Reading the interface of a minibinder against an OmpR/PhoB-type domain

The target, an OmpR/PhoB-type domain-containing protein from Poseidonibacter, has the sequence: MLTIQLKLSEQIEDKFTSKLKKEDLTDSEYISRLIENDLDSRIDLGEGFYYNKYLDRLYNQENKVIVLTKIEREIVITLIEYRGELVPVDIITKRSWKKDDVSIYTFRNLIKKIRDKTYFKLIKSRSNLGYSINFEPNEKGLNQVKLK

The starting design, a 79-residue minibinder, has the sequence: NEEEIEEELERDFSKFSREELLEALNEAQDHNSTGMKKSIESVLNGKMSEEEFVEEYKDENKQFIIEILVLIRLIKEKQ

The two are predicted to dock like this:
Amino acid sequence: MLTIQLKLSEQIEDKFTSKLKKEDLTDSEYISRLIENDLDSRIDLGEGFYYNKYLDRLYNQENKVIVLTKIEREIVITLIEYRGELVPVDIITKRSWKKDDVSIYTFRNLIKKIRDKTYFKLIKSRSNLGYSINFEPNEKGLNQVKLK
Amino acid sequence: NEEEIEEELERDFSKFSREELLEALNEAQDHNSTGMKKSIESVLNGKMSEEEFVEEYKDENKQFIIEILVLIRLIKEKQ
Repeated sequence: MLTIQLKLSEQIEDKFTSKLKKEDLTDSEYISRLIENDLDSRIDLGEGFYYNKYLDRLYNQENKVIVLTKIEREIVITLIEYRGELVPVDIITKRSWKKDDVSIYTFRNLIKKIRDKTYFKLIKSRSNLGYSINFEPNEKGLNQVKLK
Repeated sequence: NEEEIEEELERDFSKFSREELLEALNEAQDHNSTGMKKSIESVLNGKMSEEEFVEEYKDENKQFIIEILVLIRLIKEKQ
């Protein structure tokens, strides 16, 4: 069980209390729902990096947005969509450049640029099999809480 | 051009550790012949000069050759 103390202004506290009554929720139920919704929107990518799937934005360990070019973003999004799998280069390049025959050298240059903007191990490779993104699975360590 | 490519690669790779640069070098070699892999090792350990390597592989993709040499230089600098 986790215990949290909150410091709210009187105005915000009144709004909070009114919201709880309106929705027929305890403070614990409402806070737990907000936390779960926030964490479920977030895909942890290691080293404090994360992706917010609702905002479609990549963040560093200081919660700053990482600016990617269009192609860099398409590569990262493709790897996130296939998280937990190795993705062959031709699949990544076809989705990112929308054409066949992107050179392996062009592709590796973009991987290098992504690693420079993030960290080296964010993107992992396996010889002749493809690339994958590092991520922390969300299924560990939390019991599901059902709200009614 | 090649000078701009080399400068960019040096800047981008310089932030990584020696172990990470070795991994990047292995990734760059993933589809290379056994002969080129031996040549890369020879440049890395000083048995072959960069000039000899460039001449031997002058028909290869120039950006790739620059990437290999930048990685080798940085690996040597970081001990």

The site on the target combines helical residues (Ile104, Tyr105, Arg108, Lys112, Arg115, Asp116, Phe120, Lys121), strand residues (Ser125, Arg126, Tyr131) and loop residues (Ser127, Asn128). Every residue mentioned with a number above 79 belongs to the target, and all others belong to the binder. All structures, and all gains, losses and ties in binding, are computed rather than measured. Each variant is made from and compared with the template, the best design so far.

What does H31F, in binder helix 2, do to the starting design?

Prediction: The modelled interaction is about the same, so the template stays. His31 rests against Ile104, and the more hydrophobic Phe31 also reaches Val89 and Tyr131. Elsewhere, Asp12 trades packing against Lys112 for a salt bridge to Lys113, and Asp30 loses its hydrogen bond to the Asn128 backbone, which may offset any gain.

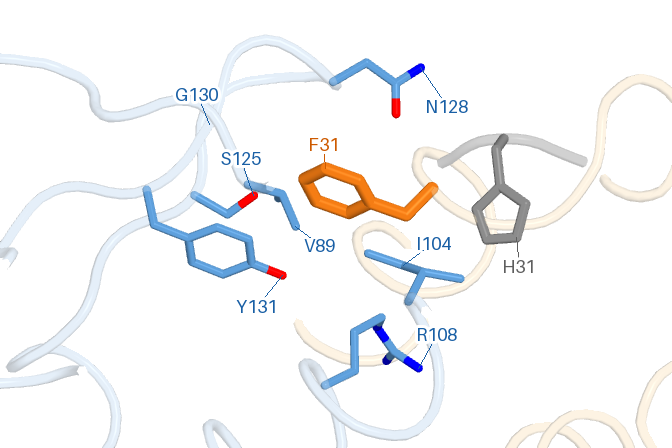
H31F near Val89, Ile104 and Tyr131, with the old side chain gray, the new one orange and target residues blue. Here and below, any dashes link polar atoms that lie close in one sampled model; the text follows the consensus of the predictions, so the two can differ.

What happens when helix 2 receives E20Q, E27D and D30M?

Prediction: The trio is predicted to diminish binding and is dropped. In the template, Glu20 lies against Phe120, Glu27 bonds to Arg115 and Ser125, and Asp30 hydrogen-bonds to Ser127 and the Asn128 backbone. The variant cannot be placed reliably on the target, so its contacts are unknown and no single edit can be blamed.

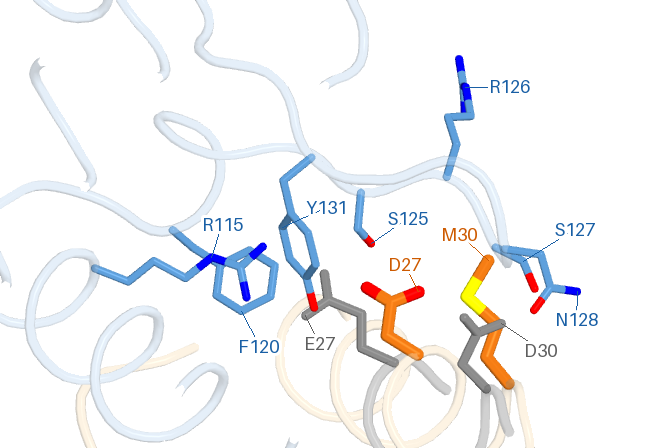
E27D and D30M, overlaid on the template's pose, near Arg115, Ser125 and Ser127.

How do F16T, D30Q and E67W fare together?

Prediction: The modelled interaction gets weaker, and the template stands. The edits remove the loop ring that touches Arg115 and Phe120, the charge beside Ser127, and the helix 5 acid paired with Arg108. Any of these could matter, but the variant's binding geometry is too uncertain to tell.

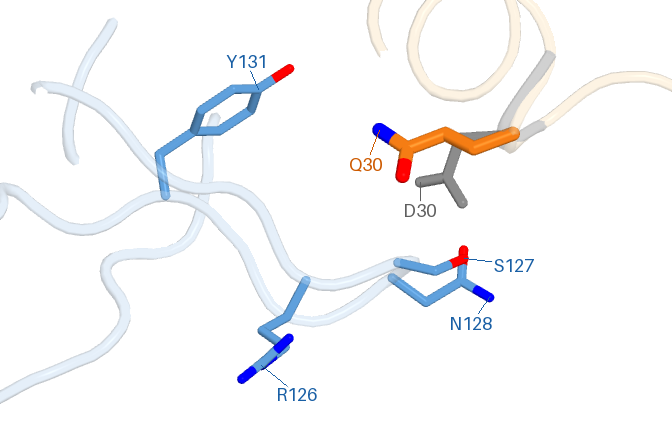
D30Q, overlaid on the template's pose, near Ser127 and Asn128.

What follows from E20D, which shortens an acid in helix 2?

Prediction: E20D is predicted to boost binding and enters the template. Asp20 keeps the Phe120 contact that Glu20 has and adds a salt bridge to Lys121. The shorter side chain probably holds its carboxylate in a better place for that lysine.

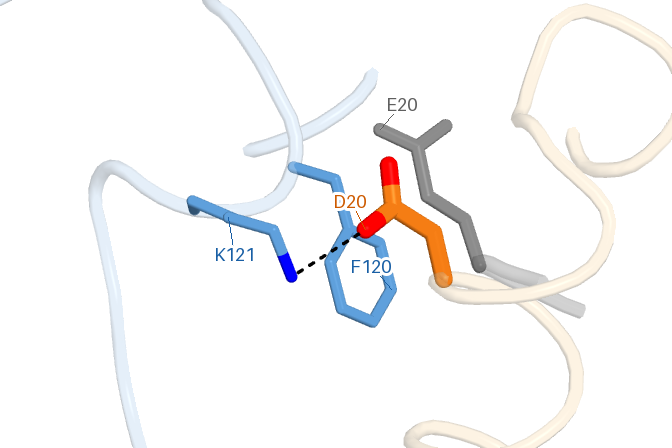
E20D beside Phe120 and Lys121.

What does H31F do with Asp20 in place?

Prediction: This time the modelled interaction gets weaker, and the edit is left out. His31 only grazes Ile104 and Asn128 in this template, and the Phe31 variant has no dependable placement. The contacts do not explain why the same edit behaves differently here.

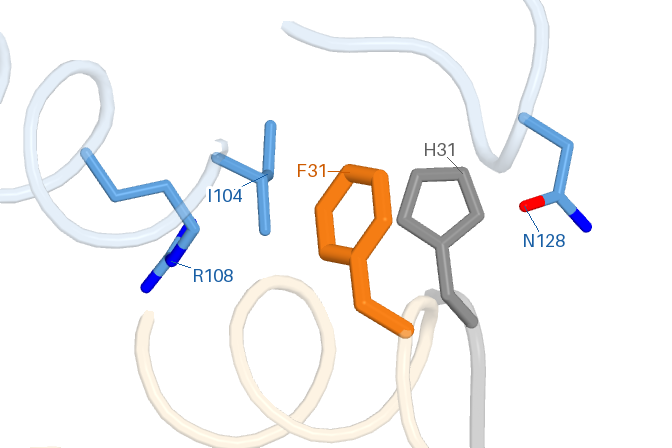
H31F near Ile104, Arg108 and Asn128.

How does N26Q, in helix 2, affect the template?

Prediction: Computed binding is essentially unchanged, so Asn26 stays. Neither amide makes lasting contact with the target. His31 newly touches Arg108, without evident benefit.

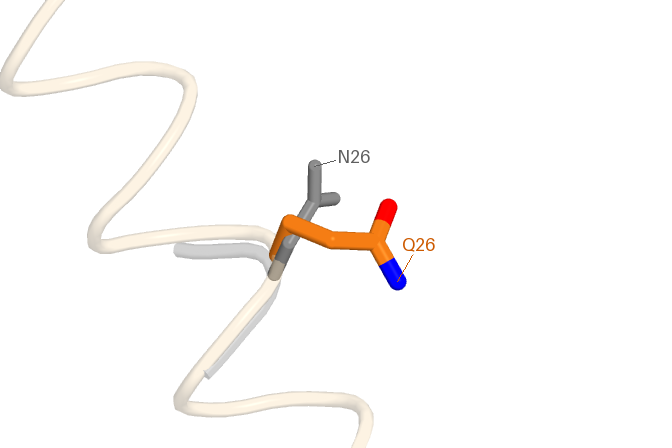
N26Q, with no target residue close enough to draw.

What comes of pairing F13V with E27D?

Prediction: The pair is predicted to diminish binding sharply and is discarded. Phe13, in helix 1, lies against Lys112, while Glu27 reaches Arg115 and Ser125. Both replacements are shorter and may fall short of these partners, but no trustworthy complex emerges to confirm it.

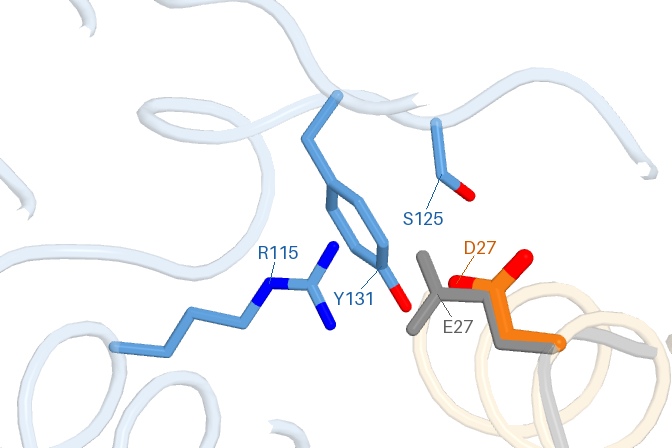
E27D, overlaid on the template's pose, near Arg115, Ser125 and Tyr131.

What is the effect of F16Y together with H31F?

Prediction: The modelled interaction gets stronger, and both edits join the template. Tyr16 keeps the Phe120 contact but gives up Arg115, while Phe31 settles against Ile104 and Arg108, where His31 has only glancing contacts. Glu67 gains a salt bridge to Lys112 as Leu9 loses its packing there. Since H31F alone fares worse on the same template, Tyr16 appears to make the difference, though perhaps only in combination with Phe31.

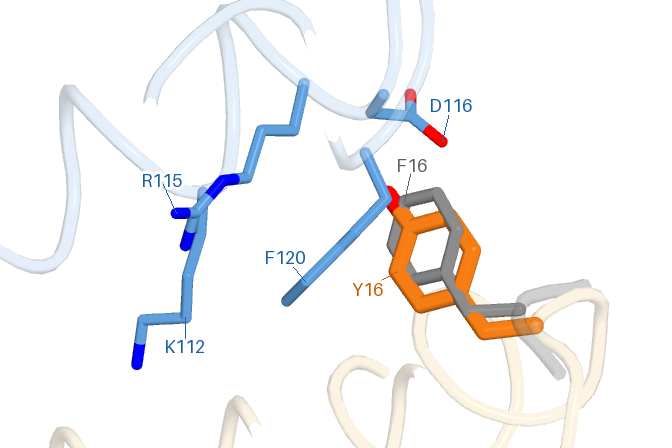
F16Y near Arg115, Asp116 and Phe120.

How does helix 1 respond to L9N and D12S?

Prediction: Together they are predicted to boost binding, and both are kept. Leu9 merely brushes Lys112, whereas Asn9 hydrogen-bonds to it. Asp12 sits near the like-charged Asp116, whereas Ser12 hydrogen-bonds to that residue. Replacing repulsion with a hydrogen bond is a plausible gain, but the two edits' shares are not separated.

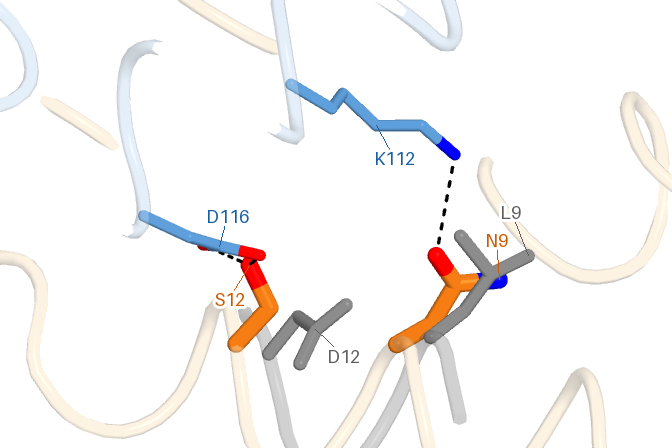
L9N and D12S beside Lys112 and Asp116.

What does the charge reversal D30K do in helix 2?

Prediction: The modelled interaction gets weaker, so Asp30 remains. Lys30 still touches Ser127 but loses the hydrogen bond. A short carboxylate readily accepts a bond from serine, and a long, positive side chain seems a poor substitute.

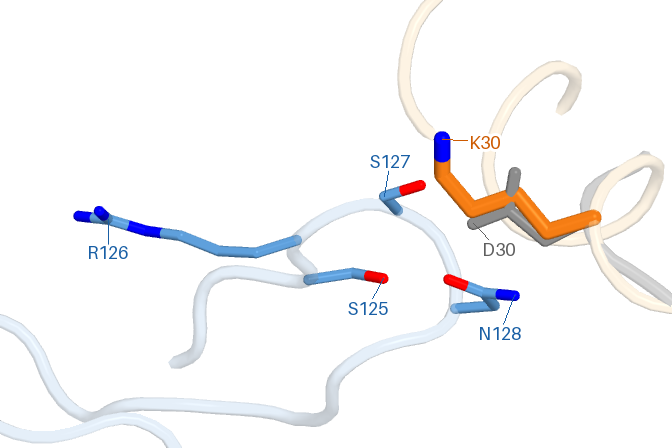
D30K near Arg126, Ser127 and Asn128.

What happens when Y16S and F31Q replace aromatic rings with polar groups?

Prediction: The changes are predicted to diminish binding and are not adopted. Ser16 no longer reaches Phe120, and Gln31 keeps Ile104 but loses Arg108. Contacts from Lys15 to the Asp116 backbone, Glu27 to Tyr131 and Glu67 to Lys112 also lapse. The loss of broad packing surfaces is a likely cause.

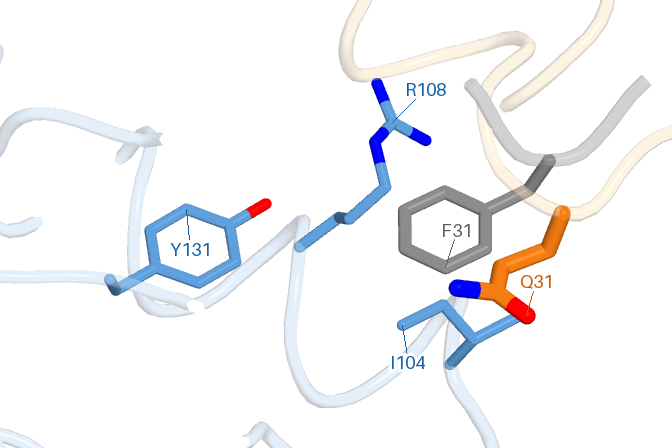
F31Q near Ile104, Arg108 and Tyr131.

How does E8D, in helix 1, compare with the template?

Prediction: The modelled interaction gets stronger, and Asp8 is carried forward. Glu8 has no persistent partner in this template, but Asp8 forms salt bridges with Lys112 and Lys113, and Ser12 now touches Lys112. These gains apparently outweigh Glu67 leaving Lys112 and Lys15 losing its bond to the Asp116 backbone.

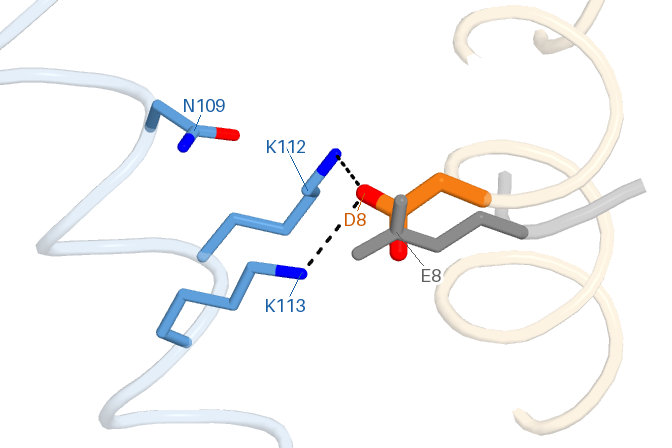
E8D near Lys112 and Lys113.

What results from E23I and D30E in helix 2?

Prediction: This pair is predicted to diminish binding, leaving the template as it is. Ile23 touches Phe120 just as Glu23 does. Glu30 stays against Ser127 but lacks the hydrogen bond of Asp30, and Glu27 loses contact with Tyr131. Length may matter as well as charge at position 30, although Ile23 could also be responsible.

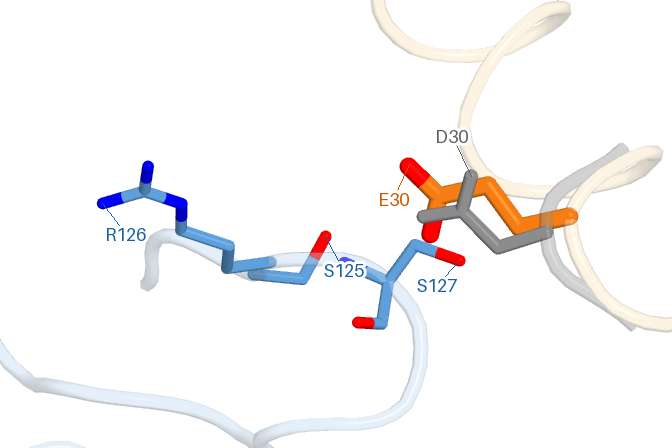
D30E near Ser125, Arg126 and Ser127.

What do D20E and the helix 3 edit S39D do together?

Prediction: The modelled interaction gets much weaker, and neither is kept. Glu20 retains Phe120 but loses the Lys121 salt bridge, mirroring the earlier E20D result. Asp8 also parts from Lys113, and Phe31 from Arg108. Position 39 stays clear of the target with either residue, but an indirect effect cannot be excluded.

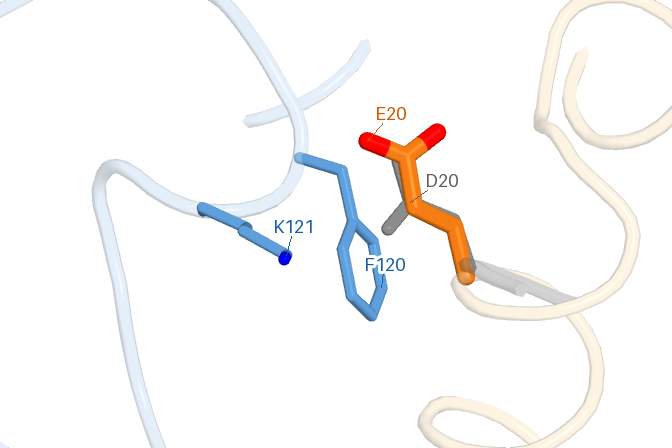
D20E beside Phe120 and Lys121.

How does the binder fare with Y16A and E23A?

Prediction: The alanines are predicted to diminish binding greatly, and the template is retained. Tyr16 and Glu23 both lie against Phe120, whereas Ala16 loses touch and Ala23 only skims it. Asp8 also loses its salt bridges, although Glu67 regains Lys112. Uncovering Phe120 probably accounts for much of the drop.

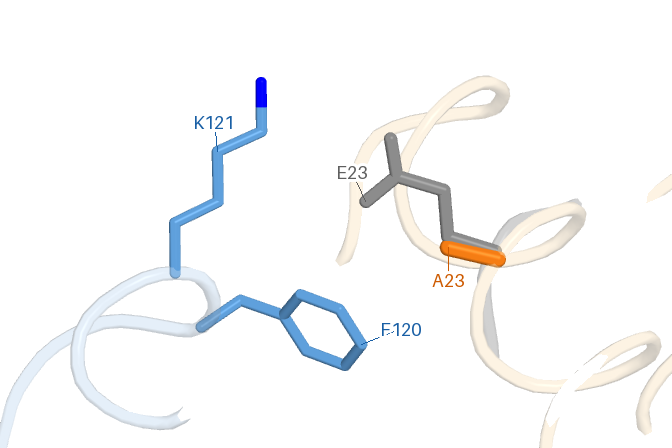
E23A beside Phe120 and Lys121.

What is the combined effect of A24L, N32V and E56K?

Prediction: The modelled interaction gets stronger, and all three enter the template. In helix 2, Leu24 offers Phe120 a larger hydrophobic surface than Ala24 does. Positions 32 (a loop) and 56 (helix 4) stay off the target before and after. Asp30 regains the Asn128 backbone, while helix 1 loses the Asp8 bridge to Lys113, the Asn9 bond to Lys112 and the Ser12 contact with Lys112. Leu24 is the most direct explanation, but it is not tested alone.

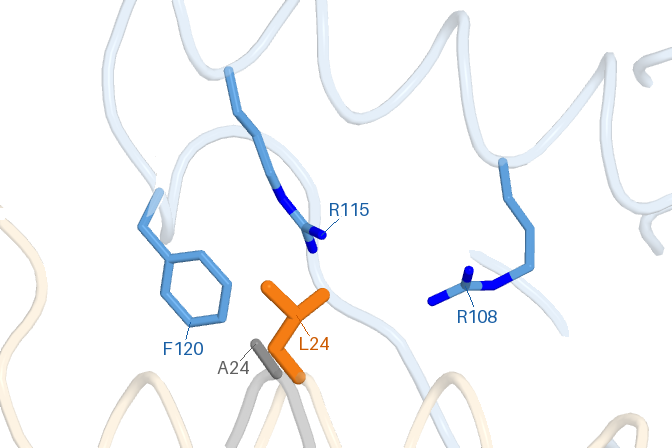
A24L near Arg108, Arg115 and Phe120.

What do S42D, in helix 3, and D59N, in a loop, contribute?

Prediction: Computed binding holds about level, and the edits are set aside. Neither position engages the target, with the old residue or the new.

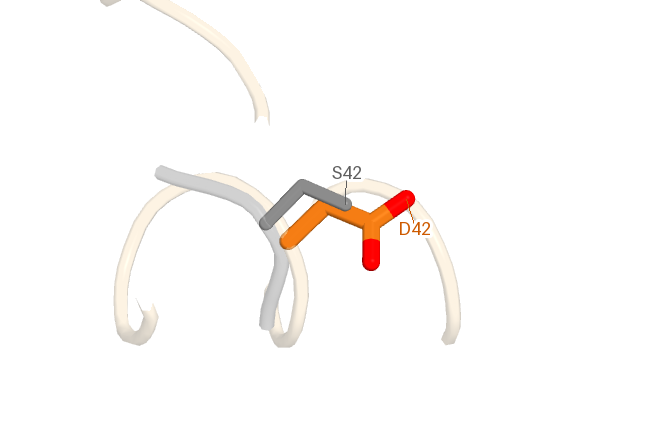
S42D, with no target residue close enough to draw.

What happens with N26Q plus the helix 3 edits T34E and M36E?

Prediction: The modelled interaction shows no clear change, so the template stays. Gln26 comes just within reach of Ser127, and positions 34 and 36 remain away from the target. Glu60 gains a hydrogen bond to Tyr105 while Asp30 loses the one to Asn128, possibly an even trade.

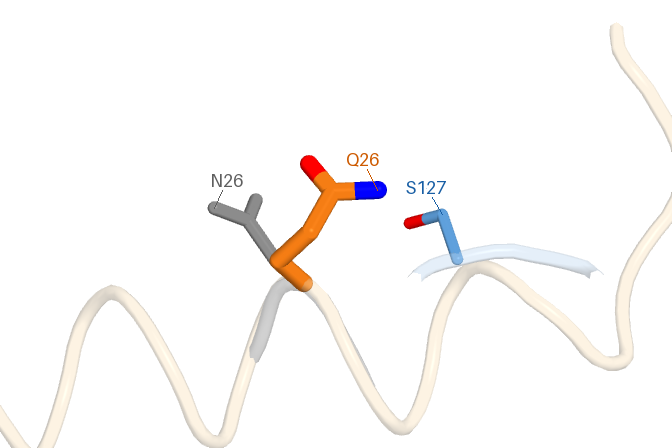
N26Q near Ser127.

How do N9I and Y16F affect the template?

Prediction: They are predicted to diminish binding substantially and are rejected. Asn9 lightly touches Lys112, Ile9 does not, and the neighbouring Asp8 loses its salt bridge there. Phe16 keeps Phe120 and recovers Arg115, and Lys15 meets Asp116, so added contact is no guarantee of improvement. Both edits remove polar groups, and their effects cannot be separated.

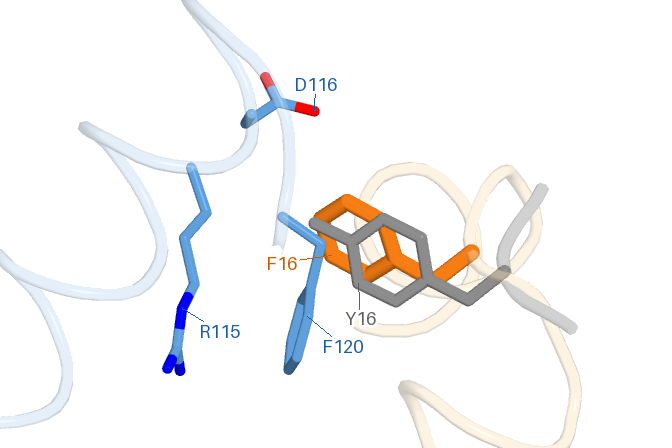
Y16F near Arg115, Asp116 and Phe120.

The best design overall carries E8D, L9N, D12S, F16Y, E20D, A24L, H31F, N32V and E56K. It is predicted to bind far better than the starting design, with a confidently modelled interface. Its sequence is: NEEEIEEDNERSFSKYSREDLLELLNEAQDFVSTGMKKSIESVLNGKMSEEEFVEKYKDENKQFIIEILVLIRLIKEKQ

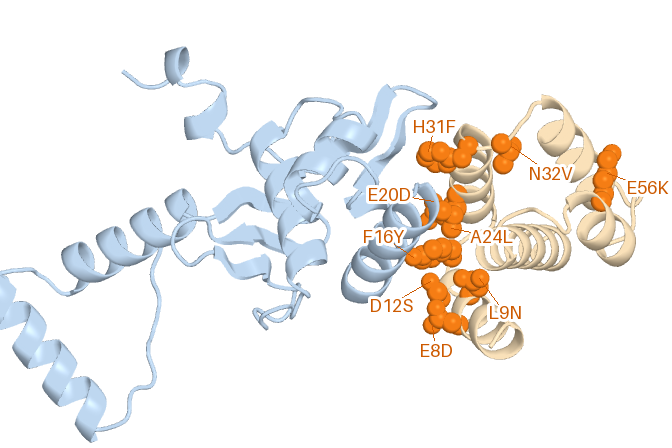
The final complex, with the target pale blue, the binder pale orange and side chains that differ from the start as orange spheres.

The predictions favor a binder that surrounds the target's Phe120 with Tyr16, Asp20, Glu23 and Leu24. Other packing comes from Phe13 against Lys112, Phe31 against Ile104 and Arg108, and Asn61 and Phe64 against Tyr105, with Phe64 also meeting Arg108. The benefit of Phe31 depends on its background, and positions 61 and 64 are untested.

They also favor acids of suitable length facing this largely basic site: Asp8 for Lys112, Asp20 and Glu23 for Lys121, Glu27 for Arg115 and Glu67 for Arg108. The clearest single-edit evidence supports aspartate over glutamate at 8 and 20, and aspartate over lysine at 30, where it hydrogen-bonds to the Ser127 loop. Opposite the target's acidic Asp116, the preferred design has a neutral Ser12, introduced alongside the polar Asn9.

The predictions argue against small residues at 16, shortening Phe13 or Glu27, replacing Asp30, and pairing Ile9 with Phe16, though most of this evidence comes from combined edits. Edits confined to positions away from the target bring little computed change.